A methionine on a helix of the target, a mannose/fructose/sorbose-family PTS IIA subunit from Pelosinus, lay amid the residues facing a 76-residue helical minibinder. All structures and binding outcomes described here were computed, and none was tested by experiment.

Target sequence (possibly one domain of the protein): MVGVVIVAHGSFASALLTTAEQIAGKQEQVVSLDFTMGENTADLQLRIREAVRGVDTGQGTIIIVDLLGGSPYQAAAIVAMQQPGIEMVAGVNMPMLLEILPARNDKLMNVTSAALNGGHDGIRNFDIMK

Starting binder sequence: STRREQAREAVRRALEAVRELRAARAAAGLPNSHILDGIEEYLERLFNGMEEIEDPEVIEGAYEFGEELREVIARQ

Predicted starting complex, target first:
């Protein structure tokens, strides 16, 4: 199954995973990394590499980050450029995460597409006049 | 030159390296890379928006990311 690494500012990554597990049950091959101010880029990259190794089953890994261009994104991008079998998505939300968790027995690229579709489809505007 | 100008130049060089790698991969028949697509999009926004960035730590991060990305690509 495709491994999942969530990397985000503050406690956002751990809060997302905790909440997702309350809804979908315990998840294997999924880890969250919380990034706090003061952690340097090399240390975060090392944590990401270790996390990727820890969730890898030979089917690839999706790294999901909170914000395009933030420290989690930059560190993950460097790691993803250094080794094969990694895809990245920025702008995580709960619909994105809940879409990919049951899809992880698929190919890495299909799981990546599911993340993008789930994230976008889960953002809805209500029609005031129904 | 200012640190902002140095960061913009580092980002520009990284963007060139990403575009060259994408082109080389395409010429070699390799599949599209979503990693490179995302990095290219981010670098373009960063380059075009550099004058609007006020936080010096963000400017410095952009410089360091651009330099490190170029090094990683060069070792490919």
């Amino acid at each position: 199954m495709v491994g999942v690494v969530i990397v985000a500012h503050g406690s956002f990554a751990s809060a997302l995973l905790t909440t997702a597990e309350q809804i979908a049950g315990k998840q294997e091959q999924v880890v969250s990394l919380d990034f706090t101010m003061g952690e340097n880029t090399a240390d975060l990259q090392l944590r990401i590499r270790e996390a990727v190794r820890g969730v890898d089953t030979g089917q690839g890994t999706i790294i999901i980050v909170d914000l395009l261009g933030g420290s989690p994104y930059q560190a993950a991008a460097i790691v993803a450029m250094q080794q094969p079998g990694i895809e990245m998505v920025a702008g995580v939300n709960m619909p994105m995460l809940l879409e990919i968790l049951p899809a992880r027995n698929d190919k890495l690229m299909n799981v990546t597409s599911a993340a993008l579709n789930g994230g976008h489809d889960g953002i809805r505007n209500f029609d005031i006049m129904k | 030159s200012t640190r902002r100008e140095q960061a913009r130049e580092a980002v520009r060089r990284a963007l060139e390296a990403v575009r060259e790698l994408r082109a080389a991969r395409a010429a070699a028949g390799l599949p599209n890379s979503h990693i490179l697509d995302g990095i290219e999009e981010y670098l373009e926004r960063l380059f075009n928006g550099m004058e609007e960035i006020e936080d010096p730590e963000v400017i410095e991060g952009a410089y360091e990311f651009g330099e490190e990305l170029r090094e990683v690509i060069a070792r490919q």

That methionine, Met81, was contacted by Ile35, Leu36 and Ile39 on the binder's second helix and by Leu69 and Val72 on its third. Binder Phe65 lay against target Gln74, Ala77 and Ile78, while binder His34 and Tyr42 reached other parts of the site. Each design was made by mutating the binder of the running best, initially the starting sequence.

The first design combined Leu46 to Phe, Ala62 to Leu and Val72 to Leu. Of the original residues, only Val72 had steady target contacts, with Met81 and Gln82. The predicted interface was far worse than that of the running best. Leu72 additionally reached target Ile78, Leu62 grazed target Gln74 and Phe46 made no lasting contact, while binder Gln76 lost its hydrogen bond to the Met81 backbone. The added bulk may have shifted the third helix, but no single mutation could be blamed.

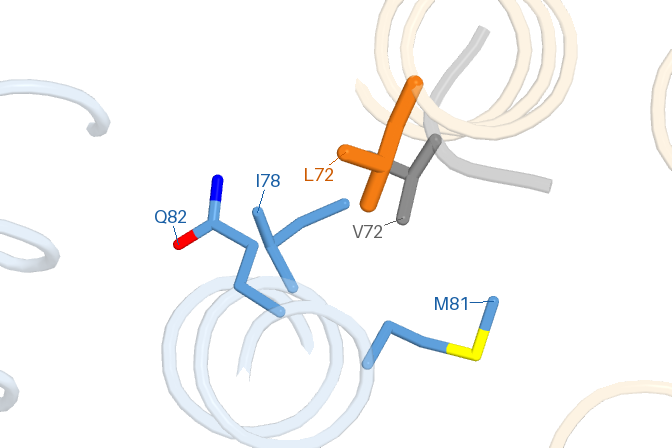
Val72 to Leu beside target Ile78, Met81 and Gln82, with the old side chain in gray, the new one in orange and target residues in blue. Here and below, any dashes link polar atoms that lie close in one sampled model; the text counts only contacts that most of the models share.

Phe65 to Leu replaced the ring that rested on target Gln74, Ala77 and Ile78. With this mutation, the binder was predicted to hold the target much less firmly. It could not be placed reliably on the target, which suggested that leucine, although hydrophobic, did not cover this patch as a broad, flat ring did.

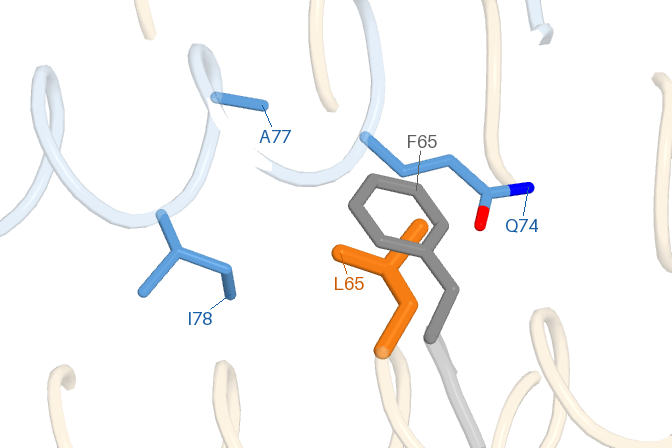
Phe65 to Leu with target Gln74, Ala77 and Ile78.

Arg12 to Glu, Tyr42 to Leu and Glu68 to Arg were made together. Arg12 had no stable target contact. Tyr42 lay against target Leu68, Gly69 and Tyr73 and hydrogen-bonded to Gln74 and the Gly69 backbone, while binder Glu68 bonded to target Gln45 and touched Ile78. The computed effect was strongly unfavorable for binding, and no dependable complex emerged. Two charges had been reversed and two hydrogen-bonding interface residues replaced, so the cause could not be isolated.

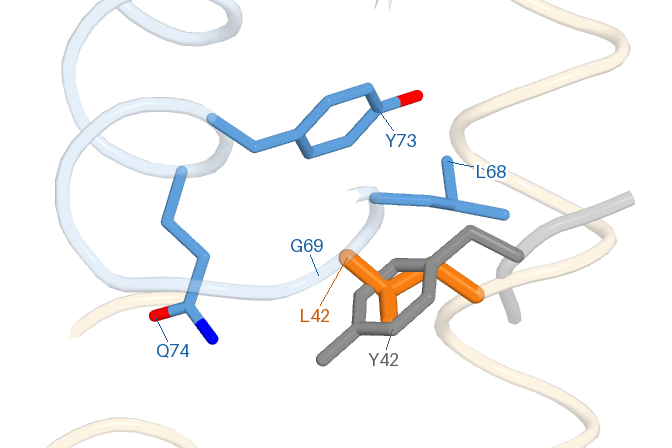
Tyr42 to Leu with target Leu68, Gly69, Tyr73 and Gln74.

Ile39 to Val shortened a side chain that contacted target Ala77 and Met81. The variant was expected to keep about the affinity of the running best, which was retained. Val39 only brushed target Tyr73 and Ala77, suggesting that the extra reach of isoleucine contributed little.

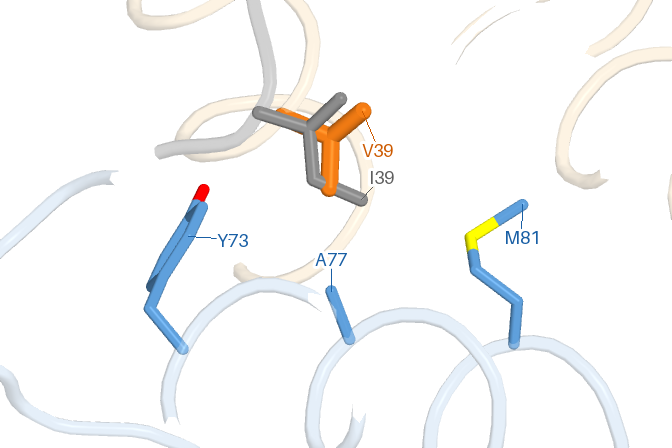
Ile39 to Val with target Tyr73, Ala77 and Met81.

Gly61 to Ser added a side chain where the third helix had only grazed target Gln74. This variant was predicted to bind more strongly, and it became the running best. Ser61 formed a hydrogen bond with Gln74. A small hydroxyl group probably suited the position because it could pair with the glutamine amide without needing much room.

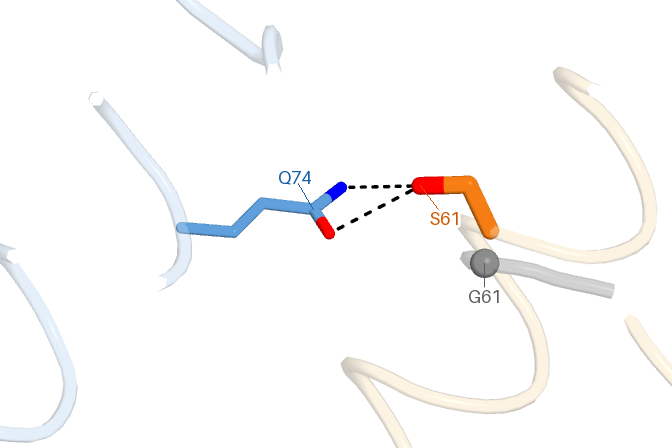
Gly61 to Ser with target Gln74.

Binder Glu68 to Leu removed the carboxylate bonded to target Gln45, in a side chain that also touched Ile78. The modelled interface was far poorer than that of the running best. Leucine kept the Ile78 contact but could not form the hydrogen bond. Binder Leu69 gained a contact with target Met81, and Phe65 lost its contact with Ala77. The position appeared to need a polar tip in addition to its packing.

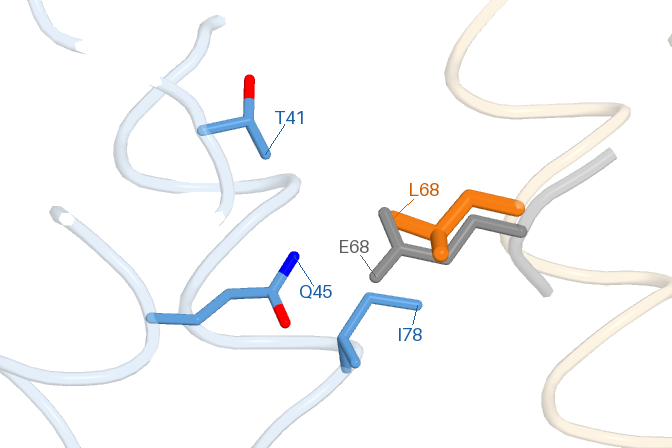
Glu68 to Leu with target Thr41, Gln45 and Ile78.

The next design carried Ile39 to Leu, Leu69 to His and Gln76 to Arg. In the running best, Ile39 touched target Ala77 and Met81, Leu69 touched Ile78, and Gln76 bonded to the Met81 backbone. With these mutations, the binder's predicted grip was much weaker, and its position on the target was uncertain. A polar histidine against hydrophobic Ile78 was one plausible cause, although the other mutations could also have contributed.

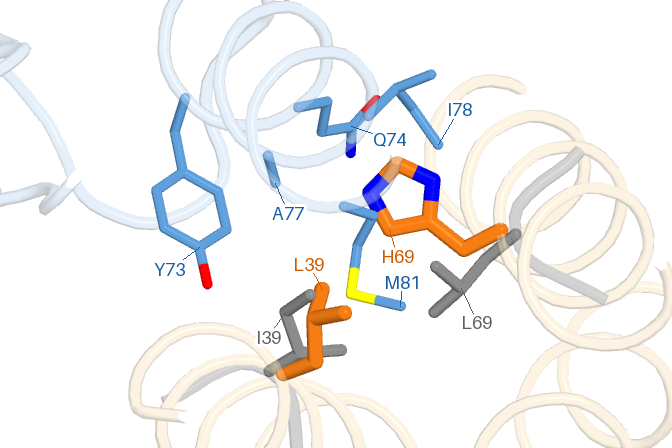
Ile39 to Leu and Leu69 to His, overlaid on the earlier design's pose, with target Tyr73, Gln74, Ala77, Ile78 and Met81.

Leu21 to Met altered a first-helix residue that only just reached target Met81. The computed effect on binding was roughly neutral, and the mutation was not kept. Met21 made fuller contact with Met81, but more packing from this peripheral position apparently added little.

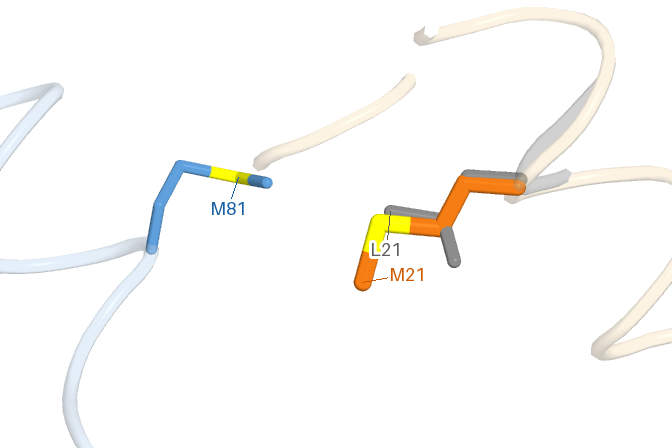
Leu21 to Met with target Met81.

His34 to Tyr, Tyr42 to Leu and Leu46 to Arg were then combined on the second helix. His34 had rested on target Met109, and Tyr42 on target Leu68, Gly69 and Tyr73, with a hydrogen bond to the Gly69 backbone. Leu46 had no persistent contact. The variant was expected to gain affinity, and all three mutations were carried forward.

Tyr34 remained on Met109, Leu42 covered Gly69 and Tyr73, and Arg46 bonded to the Gly69 backbone, while binder Val72 gained a contact with Met81. The long arginine seemed to take over the polar role of Tyr42, although the individual contributions were not separated. Leu42 had also been part of an earlier, much poorer design, so its value could not be judged apart from the accompanying mutations.

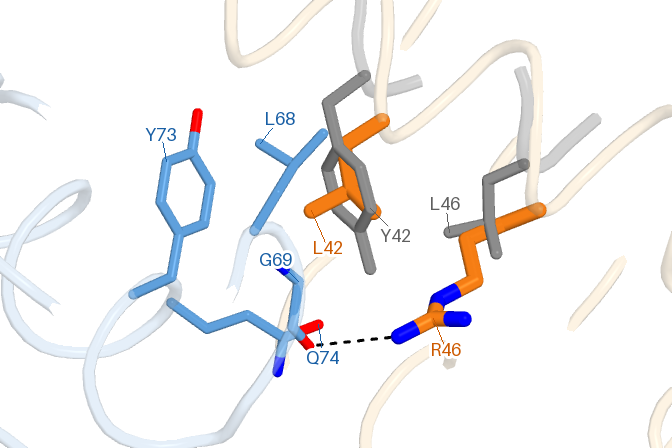
Tyr42 to Leu and Leu46 to Arg with target Leu68, Gly69, Tyr73 and Gln74.

Arg12 to Gln removed a charge from a first-helix position with no steady target contact. The variant was predicted to bind about as strongly as the running best and was not adopted. Gln12 also stayed clear of the target, which probably explained the tolerance.

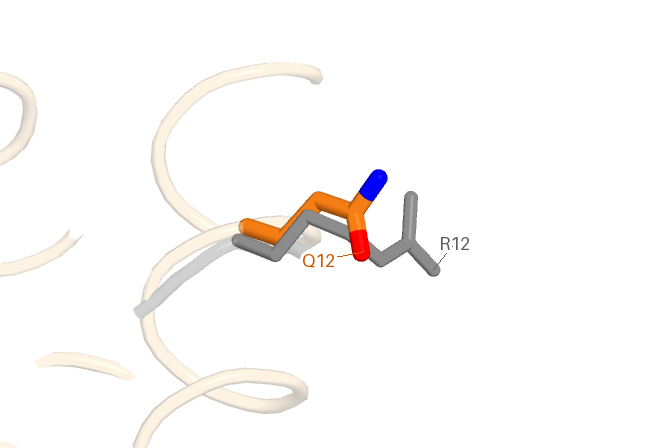
Arg12 to Gln, with no target residue near enough to be drawn.

Ala28 to Glu introduced a charge at another first-helix position lacking lasting contact. The predicted interface was about equal to that of the running best, which stayed in place. Glu28 found no target partner, so its charge presumably had little bearing on the interface.

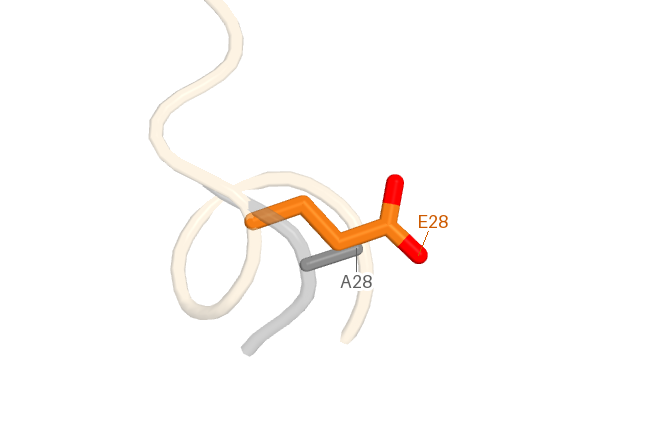
Ala28 to Glu, with no target residue within drawing range.

Another design joined Glu41 to Leu, Arg46 to His and Glu68 to Tyr. Glu41 had no stable contact, Arg46 bonded to the target Gly69 backbone, and Glu68 engaged target Gln45 and Ile78. With these mutations, the binder was modelled as holding the target far less firmly, and no reliable arrangement was found. Histidine may have been too short to reach Gly69, or tyrosine too bulky beside Gln45; the combination did not distinguish these explanations.

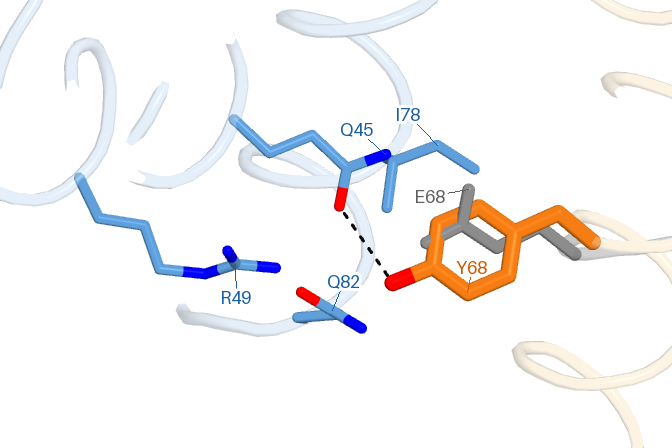
Glu68 to Tyr with target Gln45, Arg49, Ile78 and Gln82.

Leu21 to Phe placed a ring where leucine had skimmed target Met81. The predicted effect on binding was essentially neutral, and leucine was retained. Like methionine before it, Phe21 settled against Met81, again suggesting that extra contact from this position counted for little.

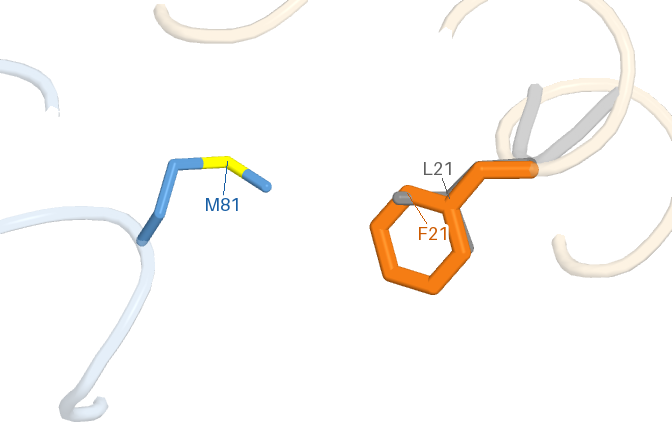
Leu21 to Phe with target Met81.

Leu36 to Trp enlarged a second-helix residue in contact with target Met81. The variant was expected to keep roughly the affinity of the running best and was not carried forward. Trp36 stayed on Met81, while binder Ile35 lost that contact. Binder Ser33 and the Tyr34 backbone gained hydrogen bonds to target Glu87, and Tyr34 reached Thr112. These gains and losses may have offset each other.

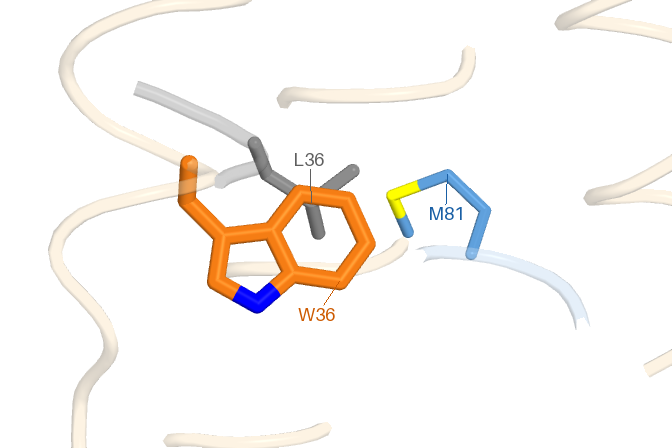
Leu36 to Trp with target Met81.

Phe65 to Tyr added a hydroxyl to the ring lying on target Gln74, Ala77 and Ile78. This variant was predicted to bind far less strongly. Tyr65 bonded to the Gln74 backbone and still touched Gln74 and Ile78, but no longer Ala77. Binder Leu42 and Ile73 gained contacts with target Gln74 and Met81, respectively, whereas Tyr34 left Met109 and both Ile35 and Leu36 left Met81. Accommodating the hydroxyl probably displaced the binder at a cost that one hydrogen bond could not repay.

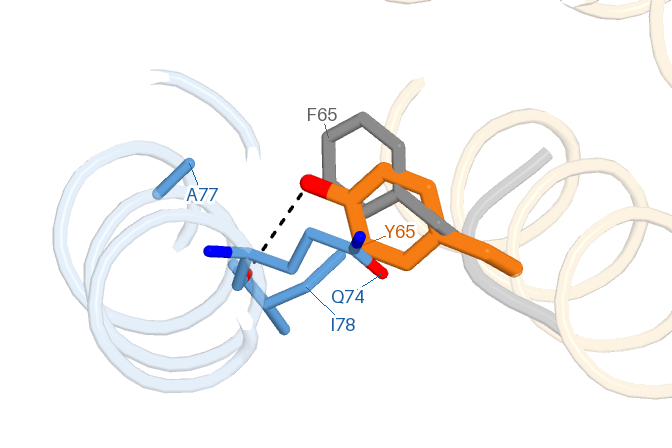
Phe65 to Tyr with target Gln74, Ala77 and Ile78.

Phe65 to Leu was tested again, now in the background containing Tyr34, Leu42, Arg46 and Ser61, where the ring still covered target Gln74, Ala77 and Ile78. The computed interface was far worse than that of the running best, and the binder again lacked a well-defined placement. The mutations acquired elsewhere evidently did not compensate for the missing ring.

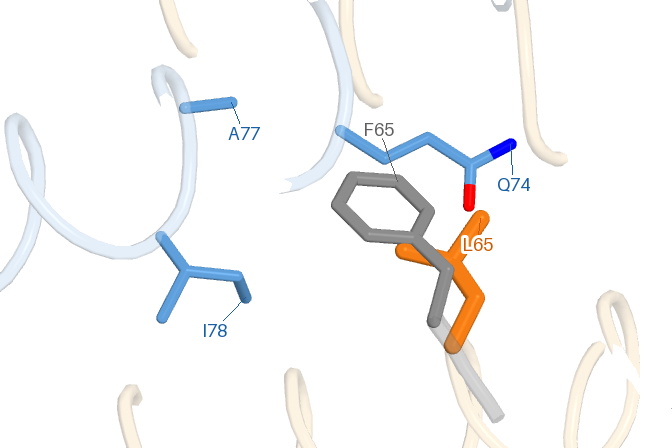
Phe65 to Leu in the later background, with target Gln74, Ala77 and Ile78.

Ile35 to Phe enlarged a residue that, in the running best, rested only on target Met81. With this mutation, the binder was predicted to hold the target more firmly, and the design became the running best. Phe35 spanned target Ala80, Met81 and Met88, and its backbone bonded to Glu87. Binder Ser33 and the Tyr34 backbone also bonded to Glu87, and Tyr34 leaned against it, while Ile39 lost contact with Met81. The ring probably filled the hydrophobic space between the target's helix and strand. Because similar bonds from Ser33 and Tyr34 had appeared with Trp36 without benefit, they seemed insufficient to explain the gain.

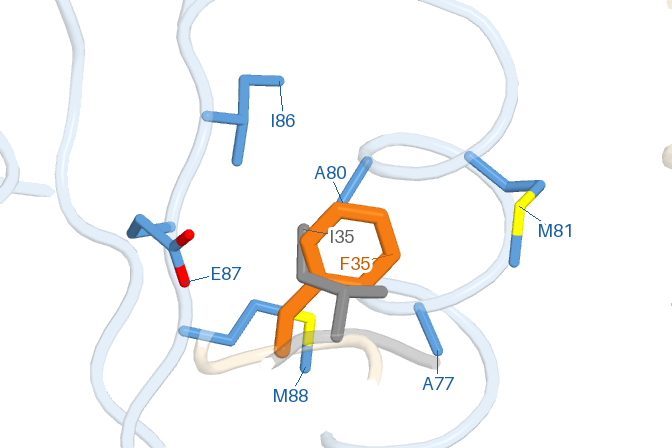
Ile35 to Phe with target Ala77, Ala80, Met81, Ile86, Glu87 and Met88.

Tyr34 to His, Gly38 to Tyr and Arg46 to Leu were introduced together. Tyr34 by then lay against target Glu87, Met109, Thr112 and Leu116, bonding to Ser113 and, through its backbone, to Glu87. The Gly38 backbone bonded to target Tyr73, and Arg46 to Gln74 and the Gly69 backbone. The modelled effect was highly unfavorable for binding, with no trustworthy complex. Tyr38 may have crowded Tyr73, and Leu46 could not supply arginine's hydrogen bonds, but none of these mutations was tested alone.

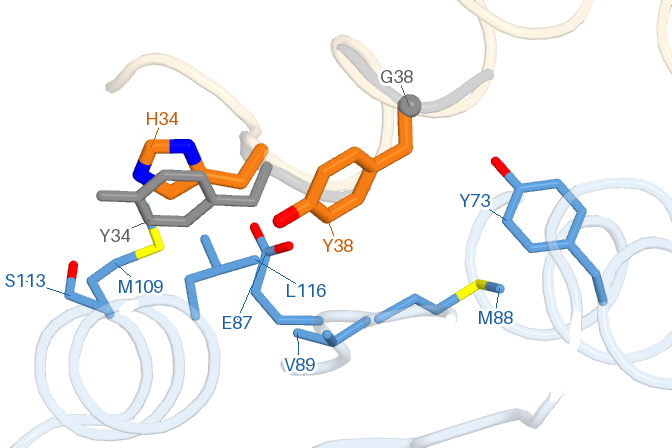
Tyr34 to His and Gly38 to Tyr, overlaid on the earlier design's pose, with target Tyr73, Glu87, Met88, Val89, Met109, Ser113 and Leu116.

Tyr34 to Glu exchanged the ring that engaged target Glu87, Met109, Thr112, Ser113 and Leu116 for a carboxylate. The variant was expected to lose much of its affinity. Glu34 made no steady contact, binder Ser33 and Phe35 lost their bonds to Glu87, and Leu36 left Met81, although Phe35 gained target Ala77 and Ile39 gained Tyr73. Loss of ring packing, perhaps with repulsion from Glu87, was the likely cause.

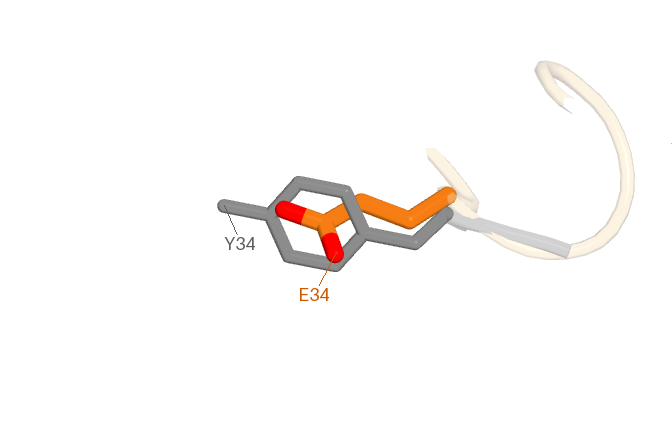
Tyr34 to Glu, with the old binder overlaid on the new pose and no target residue close enough to be drawn.

The best design overall was therefore the one obtained with Ile35 to Phe, which also carried His34 to Tyr, Tyr42 to Leu, Leu46 to Arg and Gly61 to Ser. Its interface was predicted with confidence and was computed to be far better than that of the starting binder.

Final binder sequence: STRREQAREAVRRALEAVRELRAARAAAGLPNSYFLDGIEELLERRFNGMEEIEDPEVIESAYEFGEELREVIARQ

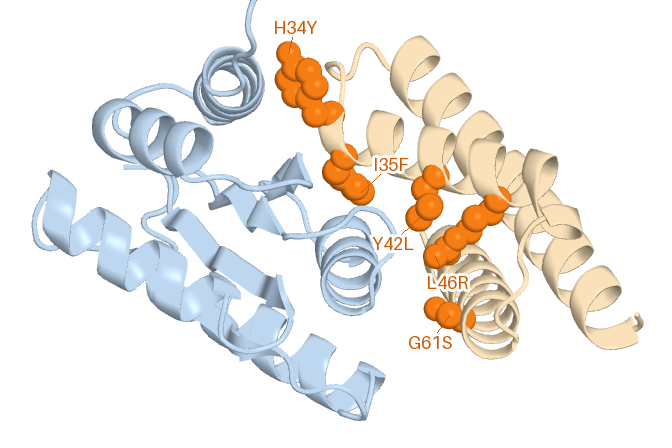
The final complex, with the target in pale blue, the binder in pale orange and side chains that differ from the start as orange spheres.

Taken together, the predictions favored aromatic rings at three binder positions: Phe65 over target Gln74, Ala77 and Ile78, Phe35 among Ala80, Met81 and Met88, and Tyr34 against Met109 and its neighbors. Aliphatic residues at binder positions 36, 39, 69 and 72 completed the cover of the target's helix. Around this packing, the predictions favored polar side chains within reach of a partner, namely Ser61 for target Gln74 and Glu68 for target Gln45. Arg46 bonding to the target's Gly69 loop, with Leu42 packed beside it, was favored as part of a combination with Tyr34.

The substitutions tested at binder positions 12, 21, 28, 36 and 39 made little predicted difference when introduced singly, even where they added contact with Met81. The predictions argued most clearly against shrinking or hydroxylating the ring at position 65, replacing the carboxylate at 68 with a purely hydrophobic side chain, and placing an acidic residue at 34.